The target is a glycosyltransferase family 2 protein from Actinomycetes.

Target sequence: MTEVADRVTVVMITHNRRAELERTLKHMTSLSDEAPIVLVDNASTDGTVEMVRDLFPEVRLLALSENLGGVARNRAVDIVTTPYVAFCDDDTRWQEGALSLGAARLDA

Starting antibody Fv, with its heavy (HC) and light (LC) chains each numbered sequentially: VH: EVQLVESGGGLVQPGGSLRLSCAASGYEISLYMIHWVRQAPGKGLEWVGYNFLKRGATNYNEKFKGRFTISSDKSKNTAYLQMNSLRAEDTAVYYCSRPRHFYTFYYWGQGTLVTVSS VL: DIQMTQSPSSLSASVGDRVTITCRASQALDKYLAWYQQKPGKAPKLLIYSARVLQTGVPSRFSGSGSGTDFTLTISSLQPEDFATYYCQEDYDRATTFGQGTKVEIK

Co-folded model of the target and the binder:
């Protein structure tokens, strides 16, 4: 539990995909590894920012004023405080334990 | 398990210098931020600053800039707080801490007391 | 510099009481605020981060609320082990500031 949360930060980018993101974050925040999540919002206009702030307080949100595409993930890396970063899309759903297994391989 | 142990506190005269140590075990200090937080007797918590070896970064509370230096030694798995030009108001328990969720301090040592007095 | 002001500076309460502590920031923090408990002679203990997210292992009688500049820590039914000093802390950017503390004493 605390081991992955100490070692890996999940970085996710989104733009105007509120419904898909909500499902993905419900899944990702339910994992027992409790890894910190940084979400970069590429200037969504569909209520994404409000939804994340209301439903997922544990997610660190970077709400950009313009859409930077994939380059937006660089903004998240600047605030990461764990040694490892796992990049994922706003529709990525990792199985329980996947981050723990990946982190163990990197430590070896 | 993650453990942090401060040492090096003691009595020092005004104008003097002292180096505190924060020995880390259960993880590699070079991969994480290490912060110093102090607490004067009967007073509240005051953030001093951090060192983040992995990113080559340091930052300080402006109150201490120029007098205090935070560094880390990977080979000894230890962080340091160098304090110079000490004053009576620097009398405090000094804690080292490693955050877990961004800058929220989850791991703490037990502190080391510095007394600045004639 | 962000200034953090807690109210009250101290309070007296009995076991079973509902206790509310407030923290006001000099500028908006979104939800990037944490609460700590500290007992005499001990290091602080993290209770809540991101204004309302309970740290694992913290009893559910503790709750946080607020966003922007005004934040509240609530203990729904005070227990003997909850007599302590409580601190808020802004976690907004690359620097951080603690509030001055609120001491909760036995009545």
């Amino acid at each position: 539990m605390t081991e992955v949360a100490d070692r890996v930060t999940v970085v996710m980018i989104t733009h105007n995909r509120r419904a898909e993101l909500e499902r993905t974050l419900k899944h990702m925040t339910s994992l027992s590894d409790e890894a910190p999540i940084v979400l970069v919002d590429n200037a969504s206009t569909d209520g994404t920012v409000e939804m994340v702030r209301d439903l997922f307080p544990e997610v660190r949100l970077l709400a950009l004023s313009e859409n930077l595409g994939g380059v937006a993930r660089n903004r998240a890396v600047d605030i990461v405080t764990t040694p490892y970063v796992a990049f994922c899309d706003d529709d990525t759903r990792w199985q329980e334990g996947a981050l723990s297994l990946g982190a163990a391989r990197l430590d070896a | 398990e993650v453990q942090l142990v401060e040492s090096g506190g003691g009595l020092v005269q005004p104008g003097g210098s002292l180096r505190l140590s924060c020995a880390a075990s259960g993880y590699e200090i070079s991969l994480y931020m290490i912060h110093w937080v102090r607490q004067a007797p009967g007073k509240g918590l005051e953030w001093v600053g951090y060192n983040f070896l992995k990113r080559g970064a340091t930052n300080y509370n402006e109150k201490f800039k120029g007098r205090f230096t935070i560094s880390s030694d990977k080979s000894k798995n230890t962080a340091y707080l160098q304090m110079n030009s000490l004053r009576a108001e620097d009398t405090a328990v000094y804690y080292c801490s490693r955050p877990r969720h961004f800058y929220t301090f989850y791991y703490w040592g037990q502190g080391t007391l510095v007394t600045v007095s004639s | 510099d962000i200034q953090m002001t807690q109210s009250p500076s101290s309070l007296s309460a009995s076991v079973g009481d509902r206790v509310t502590i407030t923290c006001r920031a000099s500028q908006a923090l979104d939800k990037y605020l944490a609460w700590y408990q500290q007992k005499p002679g001990k290091a602080p203990k993290l209770l809540i981060y991101s204004a309302r997210v309970l740290q694992t292992g913290v009893p559910s009688r503790f709750s946080g609320s607020g966003s922007g500049t005004d934040f509240t820590l609530t203990i729904s039914s005070l227990q003997p082990e909850d007599f302590a000093t409580y601190y808020c802390q802004e976690d907004y950017d690359r620097a951080t500031t603690f509030g001055q503390g609120t001491k909760v004493e036995i009545k």

Every structure and every statement about binding here comes from prediction, not measurement.

## Round 1: HC K54L

The binder with HC K54L should, by prediction, bind the target more avidly than the starting design. Lysine and leucine both rest against target P83 from this CDR-H2 position. Leucine plausibly suits the nonpolar proline ring better because it brings no charge to be stripped of water. The replacement is kept.

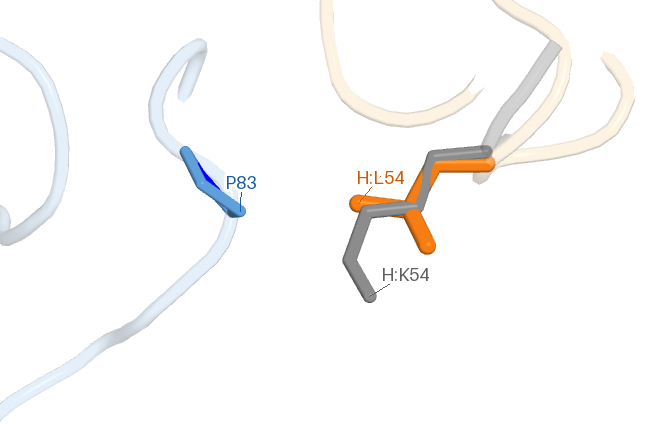
HC K54L beside target P83, with the old side chain gray, the new one orange and the target's residues blue. These views use one predicted model apiece and draw its polar contacts as dashes; the text goes by what most predictions agree on, which may be fewer bonds.

## Round 2: HC L31D

Following HC L31D, the binder is predicted to hold the target more tightly. In CDR-H1, aspartate preserves leucine's contact with target P83 and adds a salt bridge to target R105. That charge pair probably accounts for the gain, and the replacement carries forward.

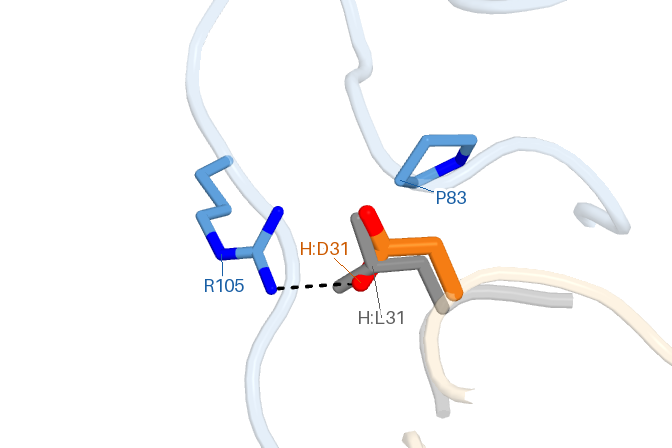
HC L31D with target P83 and R105.

## Round 3: LC K31N

The computed verdict on LC K31N is improved binding. The CDR-L1 lysine lies against target P57 and hydrogen-bonds to the backbone of target V59, whereas asparagine bonds to the P57 backbone. A short, neutral amide may make such a bond at less cost than a long, flexible cation. It joins the running best.

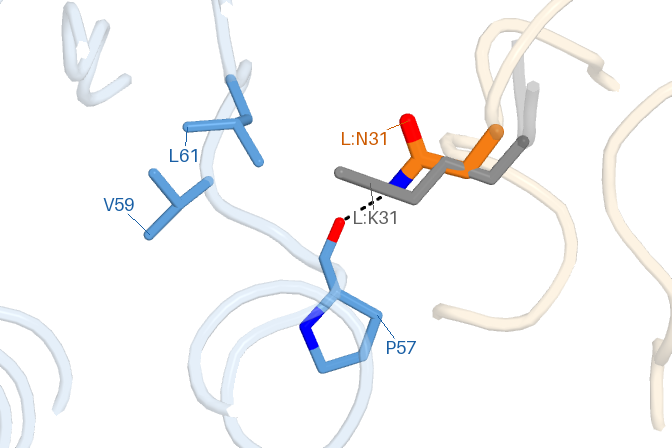
LC K31N with target P57, V59 and L61.

## Round 4: HC Y32S

In silico, the HC Y32S variant's affinity is on par with the running best. The CDR-H1 tyrosine contacts target D6 and P83 and bonds to the D6 backbone, while serine only grazes target T81. New contacts elsewhere, including HC R98 against target D6 and HC R100 against target A5, may compensate. Serine is not adopted.

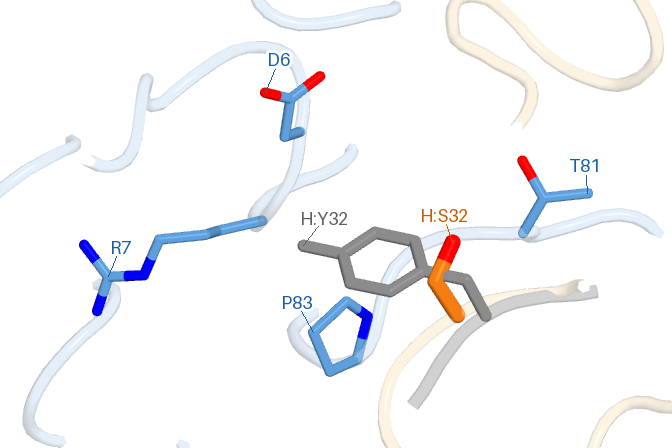
HC Y32S with target D6, R7, T81 and P83.

## Round 5: HC Y103F

Predicted binding after HC Y103F is about the same. This CDR-H3 tyrosine scarcely reaches target T81, and phenylalanine has no lasting contact, so the hydroxyl appears dispensable. Nearby, HC H101 gains a bond to the target A5 backbone as HC F102 leaves target P36. Tyrosine stays.

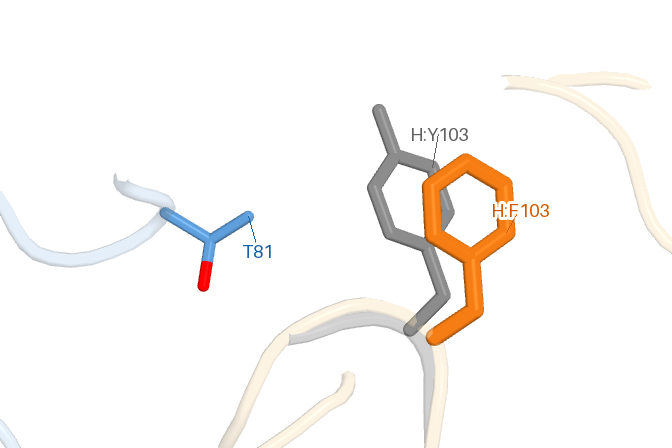
HC Y103F with target T81.

## Round 6: HC Y32L and LC D91T

The binder with HC Y32L and LC D91T is expected to bind more avidly than the running best. Leucine gives up tyrosine's contacts with target D6 and P83, but HC Y27, also in CDR-H1, now bonds to D6 and lies against both it and target R7. In CDR-L3, threonine trades a salt bridge with target R60 for a hydrogen bond from its own backbone.

The recruitment of HC Y27 may outweigh the losses, although neither replacement can be credited alone. Both are kept.

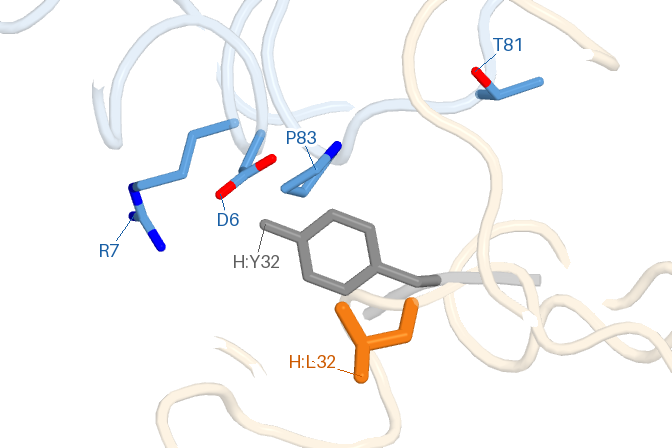
HC Y32L with target D6, R7, T81 and P83.

## Round 7: HC R55K

Following HC R55K, the binder is predicted to bind about as tightly as the running best. In CDR-H2, both residues touch target L106 and bond to the target V77 backbone. Lysine also reaches the backbones of target D78 and V80, but sharing its charge among more acceptors apparently adds little. Arginine remains.

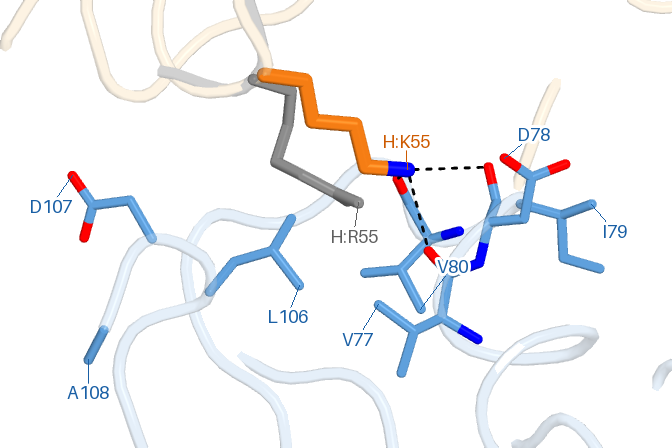
HC R55K with target V77, D78, V80 and L106.

## Round 8: LC Y32A and LC T56S

The modelled verdict on LC Y32A with LC T56S is essentially unchanged binding. Alanine in CDR-L1 loses most of tyrosine's contact with target R60 and its bond to the target L61 backbone. Serine in CDR-L2 loses only a glancing contact with target E34. Other contacts lapse too, perhaps offset by HC L54 meeting target R105 and HC Y103 meeting target I79. Neither replacement is kept.

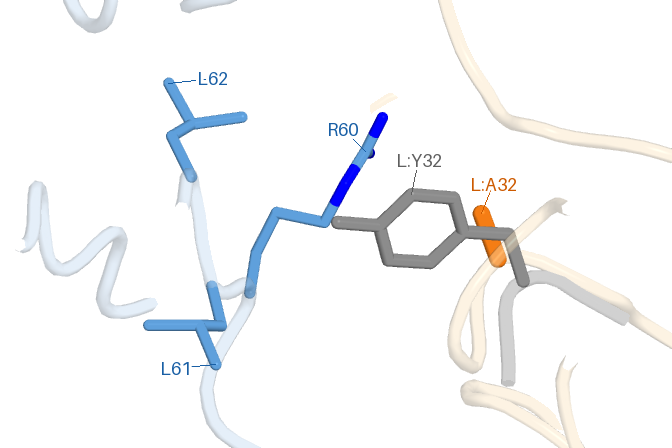
LC Y32A with target R60, L61 and L62.

## Round 9: LC Y32D

In silico, the LC Y32D variant's affinity roughly matches that of the running best. Aspartate stays against target R60 and forms a salt bridge with it, but the bond to the target L61 backbone disappears. LC N31 also shifts its backbone partner from target P57 to R53. The exchange seems even, and the variant is set aside.

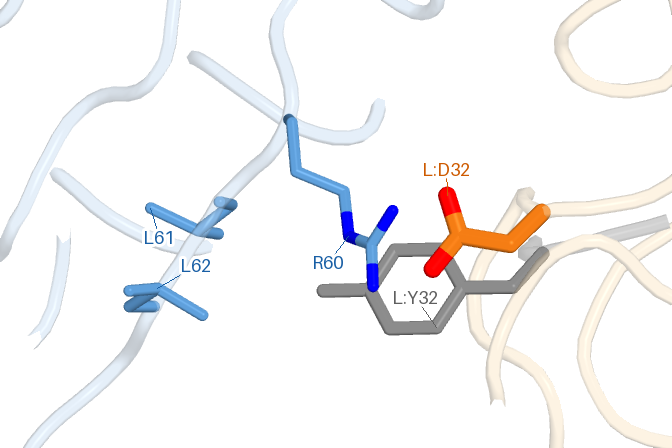
LC Y32D with target R60, L61 and L62.

## Round 10: HC P99R

Predicted binding after HC P99R is far weaker. The CDR-H3 proline hardly meets target T81, whereas arginine lies against it and forms a hydrogen bond. However, HC R98 loses its bond to the target D6 backbone, and HC R100 leaves target A5 while gaining a salt bridge to target E34. Proline's rigid ring probably holds the loop in a shape that positions these neighbours. Proline is retained.

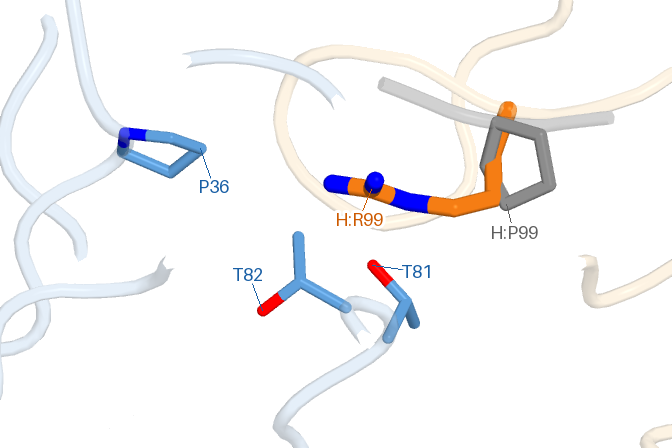
HC P99R with target P36, T81 and T82.

## Round 11: HC Y27E

The binder with HC Y27E is expected to bind about as avidly as the running best. Glutamate exchanges the CDR-H1 tyrosine's contacts with target D6 and R7 for a salt bridge to R7, but also sits near the negative charge of D6. Gain and penalty may cancel. Tyrosine stays.

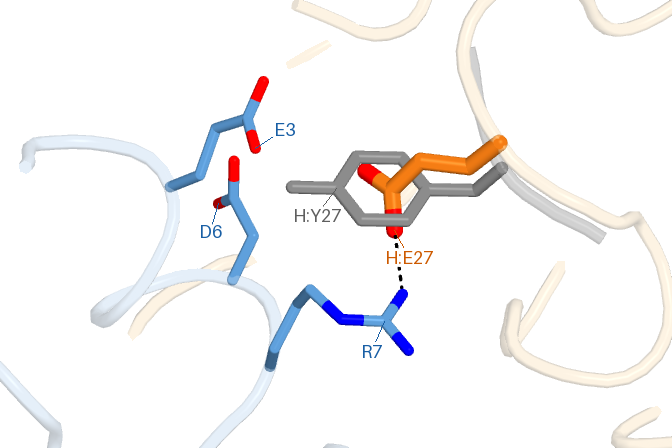
HC Y27E with target E3, D6 and R7.

## Round 12: LC T91S

Following LC T91S, the binder is predicted to hold the target about as tightly as before. Both residues bond to target R60 through their own backbone, which would explain why threonine's methyl group matters little. The running best is unchanged.

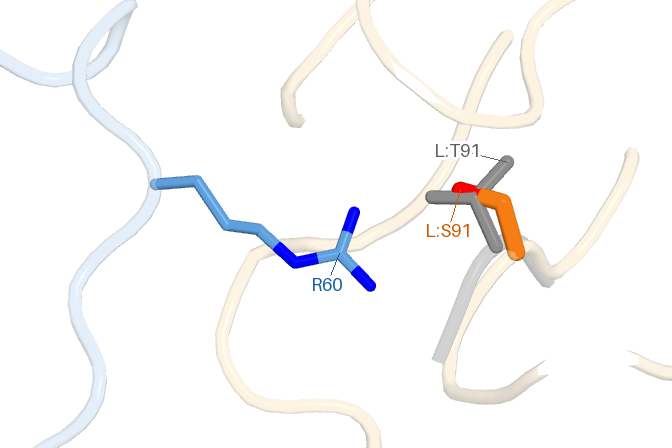
LC T91S with target R60.

## Round 13: HC F52L and HC R98Q

The computed verdict on HC F52L with HC R98Q is reduced binding. In CDR-H2, leucine only brushes target T81, where phenylalanine rests. In CDR-H3, glutamine loses arginine's whole hold on target D6: salt bridge, packing and hydrogen bond to the backbone. HC L54 and HC R55 also leave target L106. Either replacement could be responsible, and both are dropped.

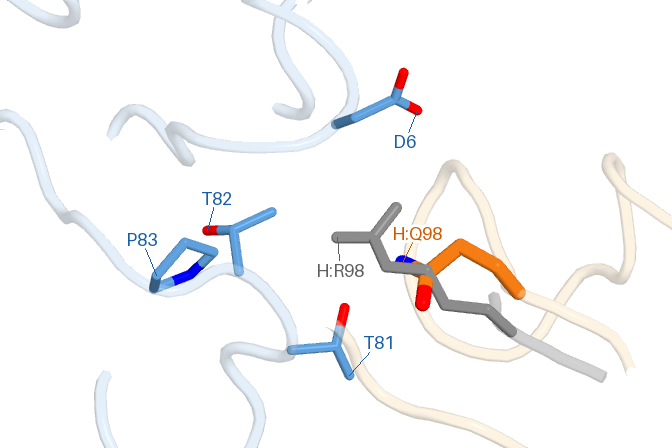
HC R98Q with target D6, T81, T82 and P83.

## Round 14: HC Y27D

In silico, the HC Y27D variant's affinity is about level with the running best. Like glutamate, aspartate pairs with target R7, though without the close approach to the charge of target D6. This suggests that the salt bridge merely repays the loss of tyrosine's contacts. The replacement is not kept.

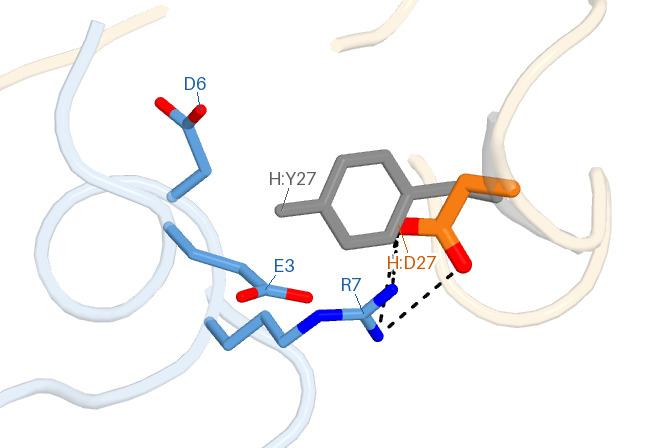
HC Y27D with target E3, D6 and R7.

## Round 15: HC R55S and LC Y92E

Modelled binding after HC R55S and LC Y92E is weaker. The short serine loses arginine's bond to the target V77 backbone and most of its contact with target L106. Glutamate in CDR-L3 preserves the bond from its backbone to target R60. The visible losses point toward serine, but its effect is not isolated. Both are discarded.

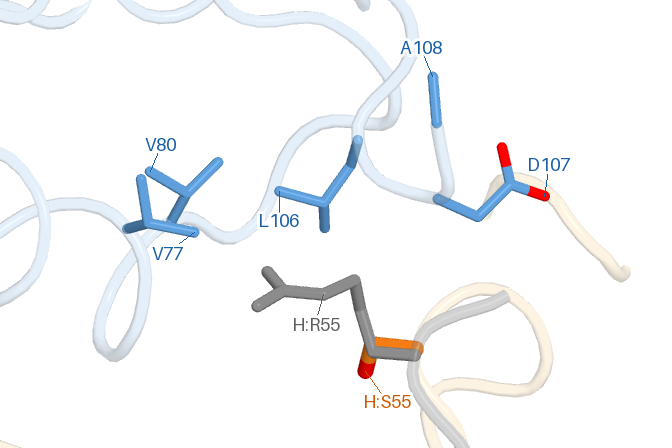
HC R55S with target V77, V80 and L106.

## Round 16: HC L54R

The binder with HC L54R is expected to bind less avidly than the running best. Arginine keeps leucine's contacts with target L106 and D107 and the backbone bond with target A108. It loses target P83, however, and brings positive charge near target R105. Together with the lysine of round 1, this suggests that the site disfavours cations. Leucine remains.

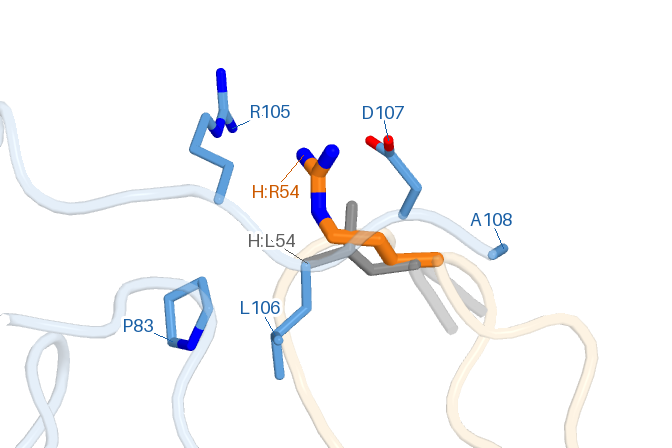
HC L54R with target P83, R105, L106, D107 and A108.

## Round 17: HC F105L and LC Y32Q

Following HC F105L and LC Y32Q, the binder is predicted to bind more tightly. Glutamine stays against target R60 and hydrogen-bonds to it, in place of tyrosine's bond to the target L61 backbone. HC position 105, in CDR-H3, has no persistent target contact with either side chain, so any effect there is presumably indirect.

HC Y27 gains contact with target T2, while LC S50 and LC T91 lose hydrogen bonds. These mixed changes do not show which replacement helps. Both carry forward.

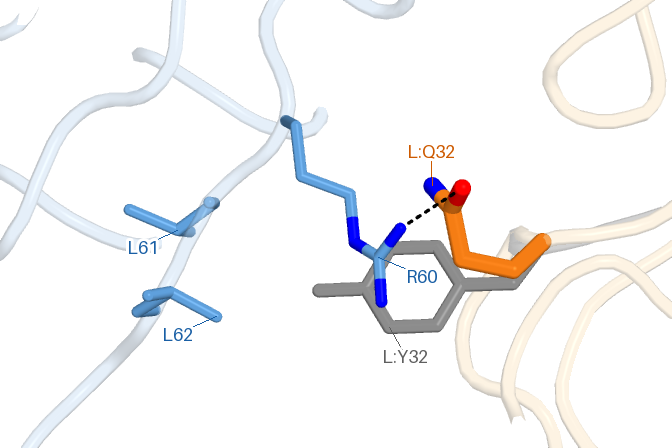
LC Y32Q with target R60, L61 and L62.

## Round 18: HC R55K

The predicted verdict on HC R55K in this new background is essentially unchanged binding. As in round 7, lysine keeps the contacts with target V77 and L106 and adds bonds to the backbones of target D78 and V80. Either cation seems to serve, and arginine stays.

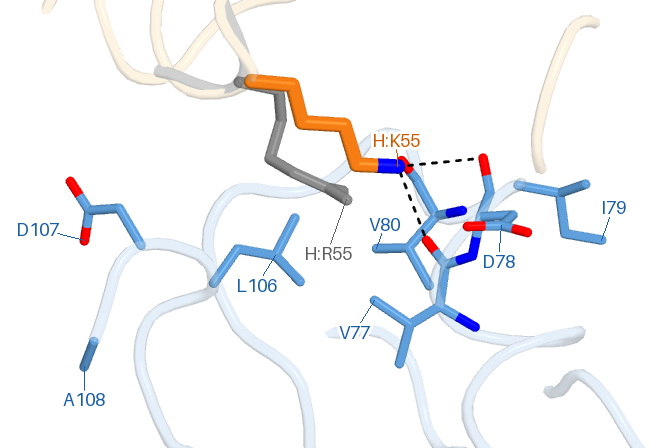
HC R55K with target V77, D78, V80 and L106.

## The resulting design

The overall best carries HC L31D, Y32L, K54L and F105L, together with LC K31N, Y32Q and D91T. It is predicted to bind far better than the starting design, and its interface is modelled with confidence.

Final sequence: VH: EVQLVESGGGLVQPGGSLRLSCAASGYEISDLMIHWVRQAPGKGLEWVGYNFLLRGATNYNEKFKGRFTISSDKSKNTAYLQMNSLRAEDTAVYYCSRPRHFYTLYYWGQGTLVTVSS VL: DIQMTQSPSSLSASVGDRVTITCRASQALDNQLAWYQQKPGKAPKLLIYSARVLQTGVPSRFSGSGSGTDFTLTISSLQPEDFATYYCQETYDRATTFGQGTKVEIK

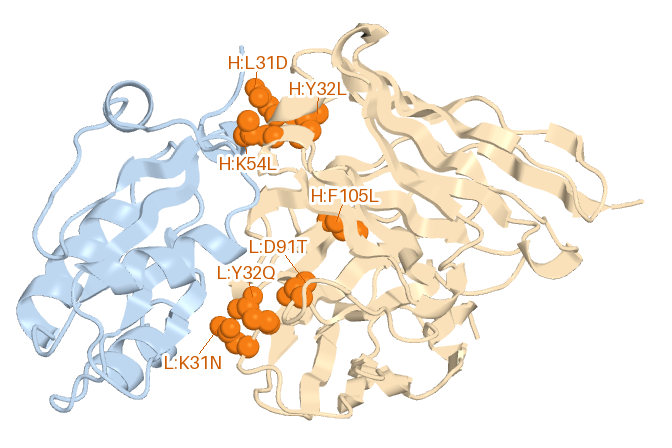
The final complex, with the target pale blue, the binder pale orange and side chains that differ from the start as orange spheres.

The predictions favour basic side chains at HC 98 and 100, facing the acidic patch of target E3 and D6, with HC Y27 and HC Y107 also bonding to D6. HC F102, never varied, supplies an aromatic ring against target P36, V38 and I79, while HC M33 and HC F52 cover target T81.

Near target P83 and R105, they favour an acid at HC 31 and a nonpolar residue at HC 54. Arginine or lysine at HC 55 reaches the target V77 backbone. The best design places neutral amides at LC 31 and 32 to bond with target P57 and R60, although the glutamine is tested only in a pair.

The predictions argue against positive charge at HC 54, the paired replacements of rounds 13 and 15, and especially arginine in place of HC P99. An added salt bridge or hydrogen bond brings no assured gain when existing contacts are surrendered for it.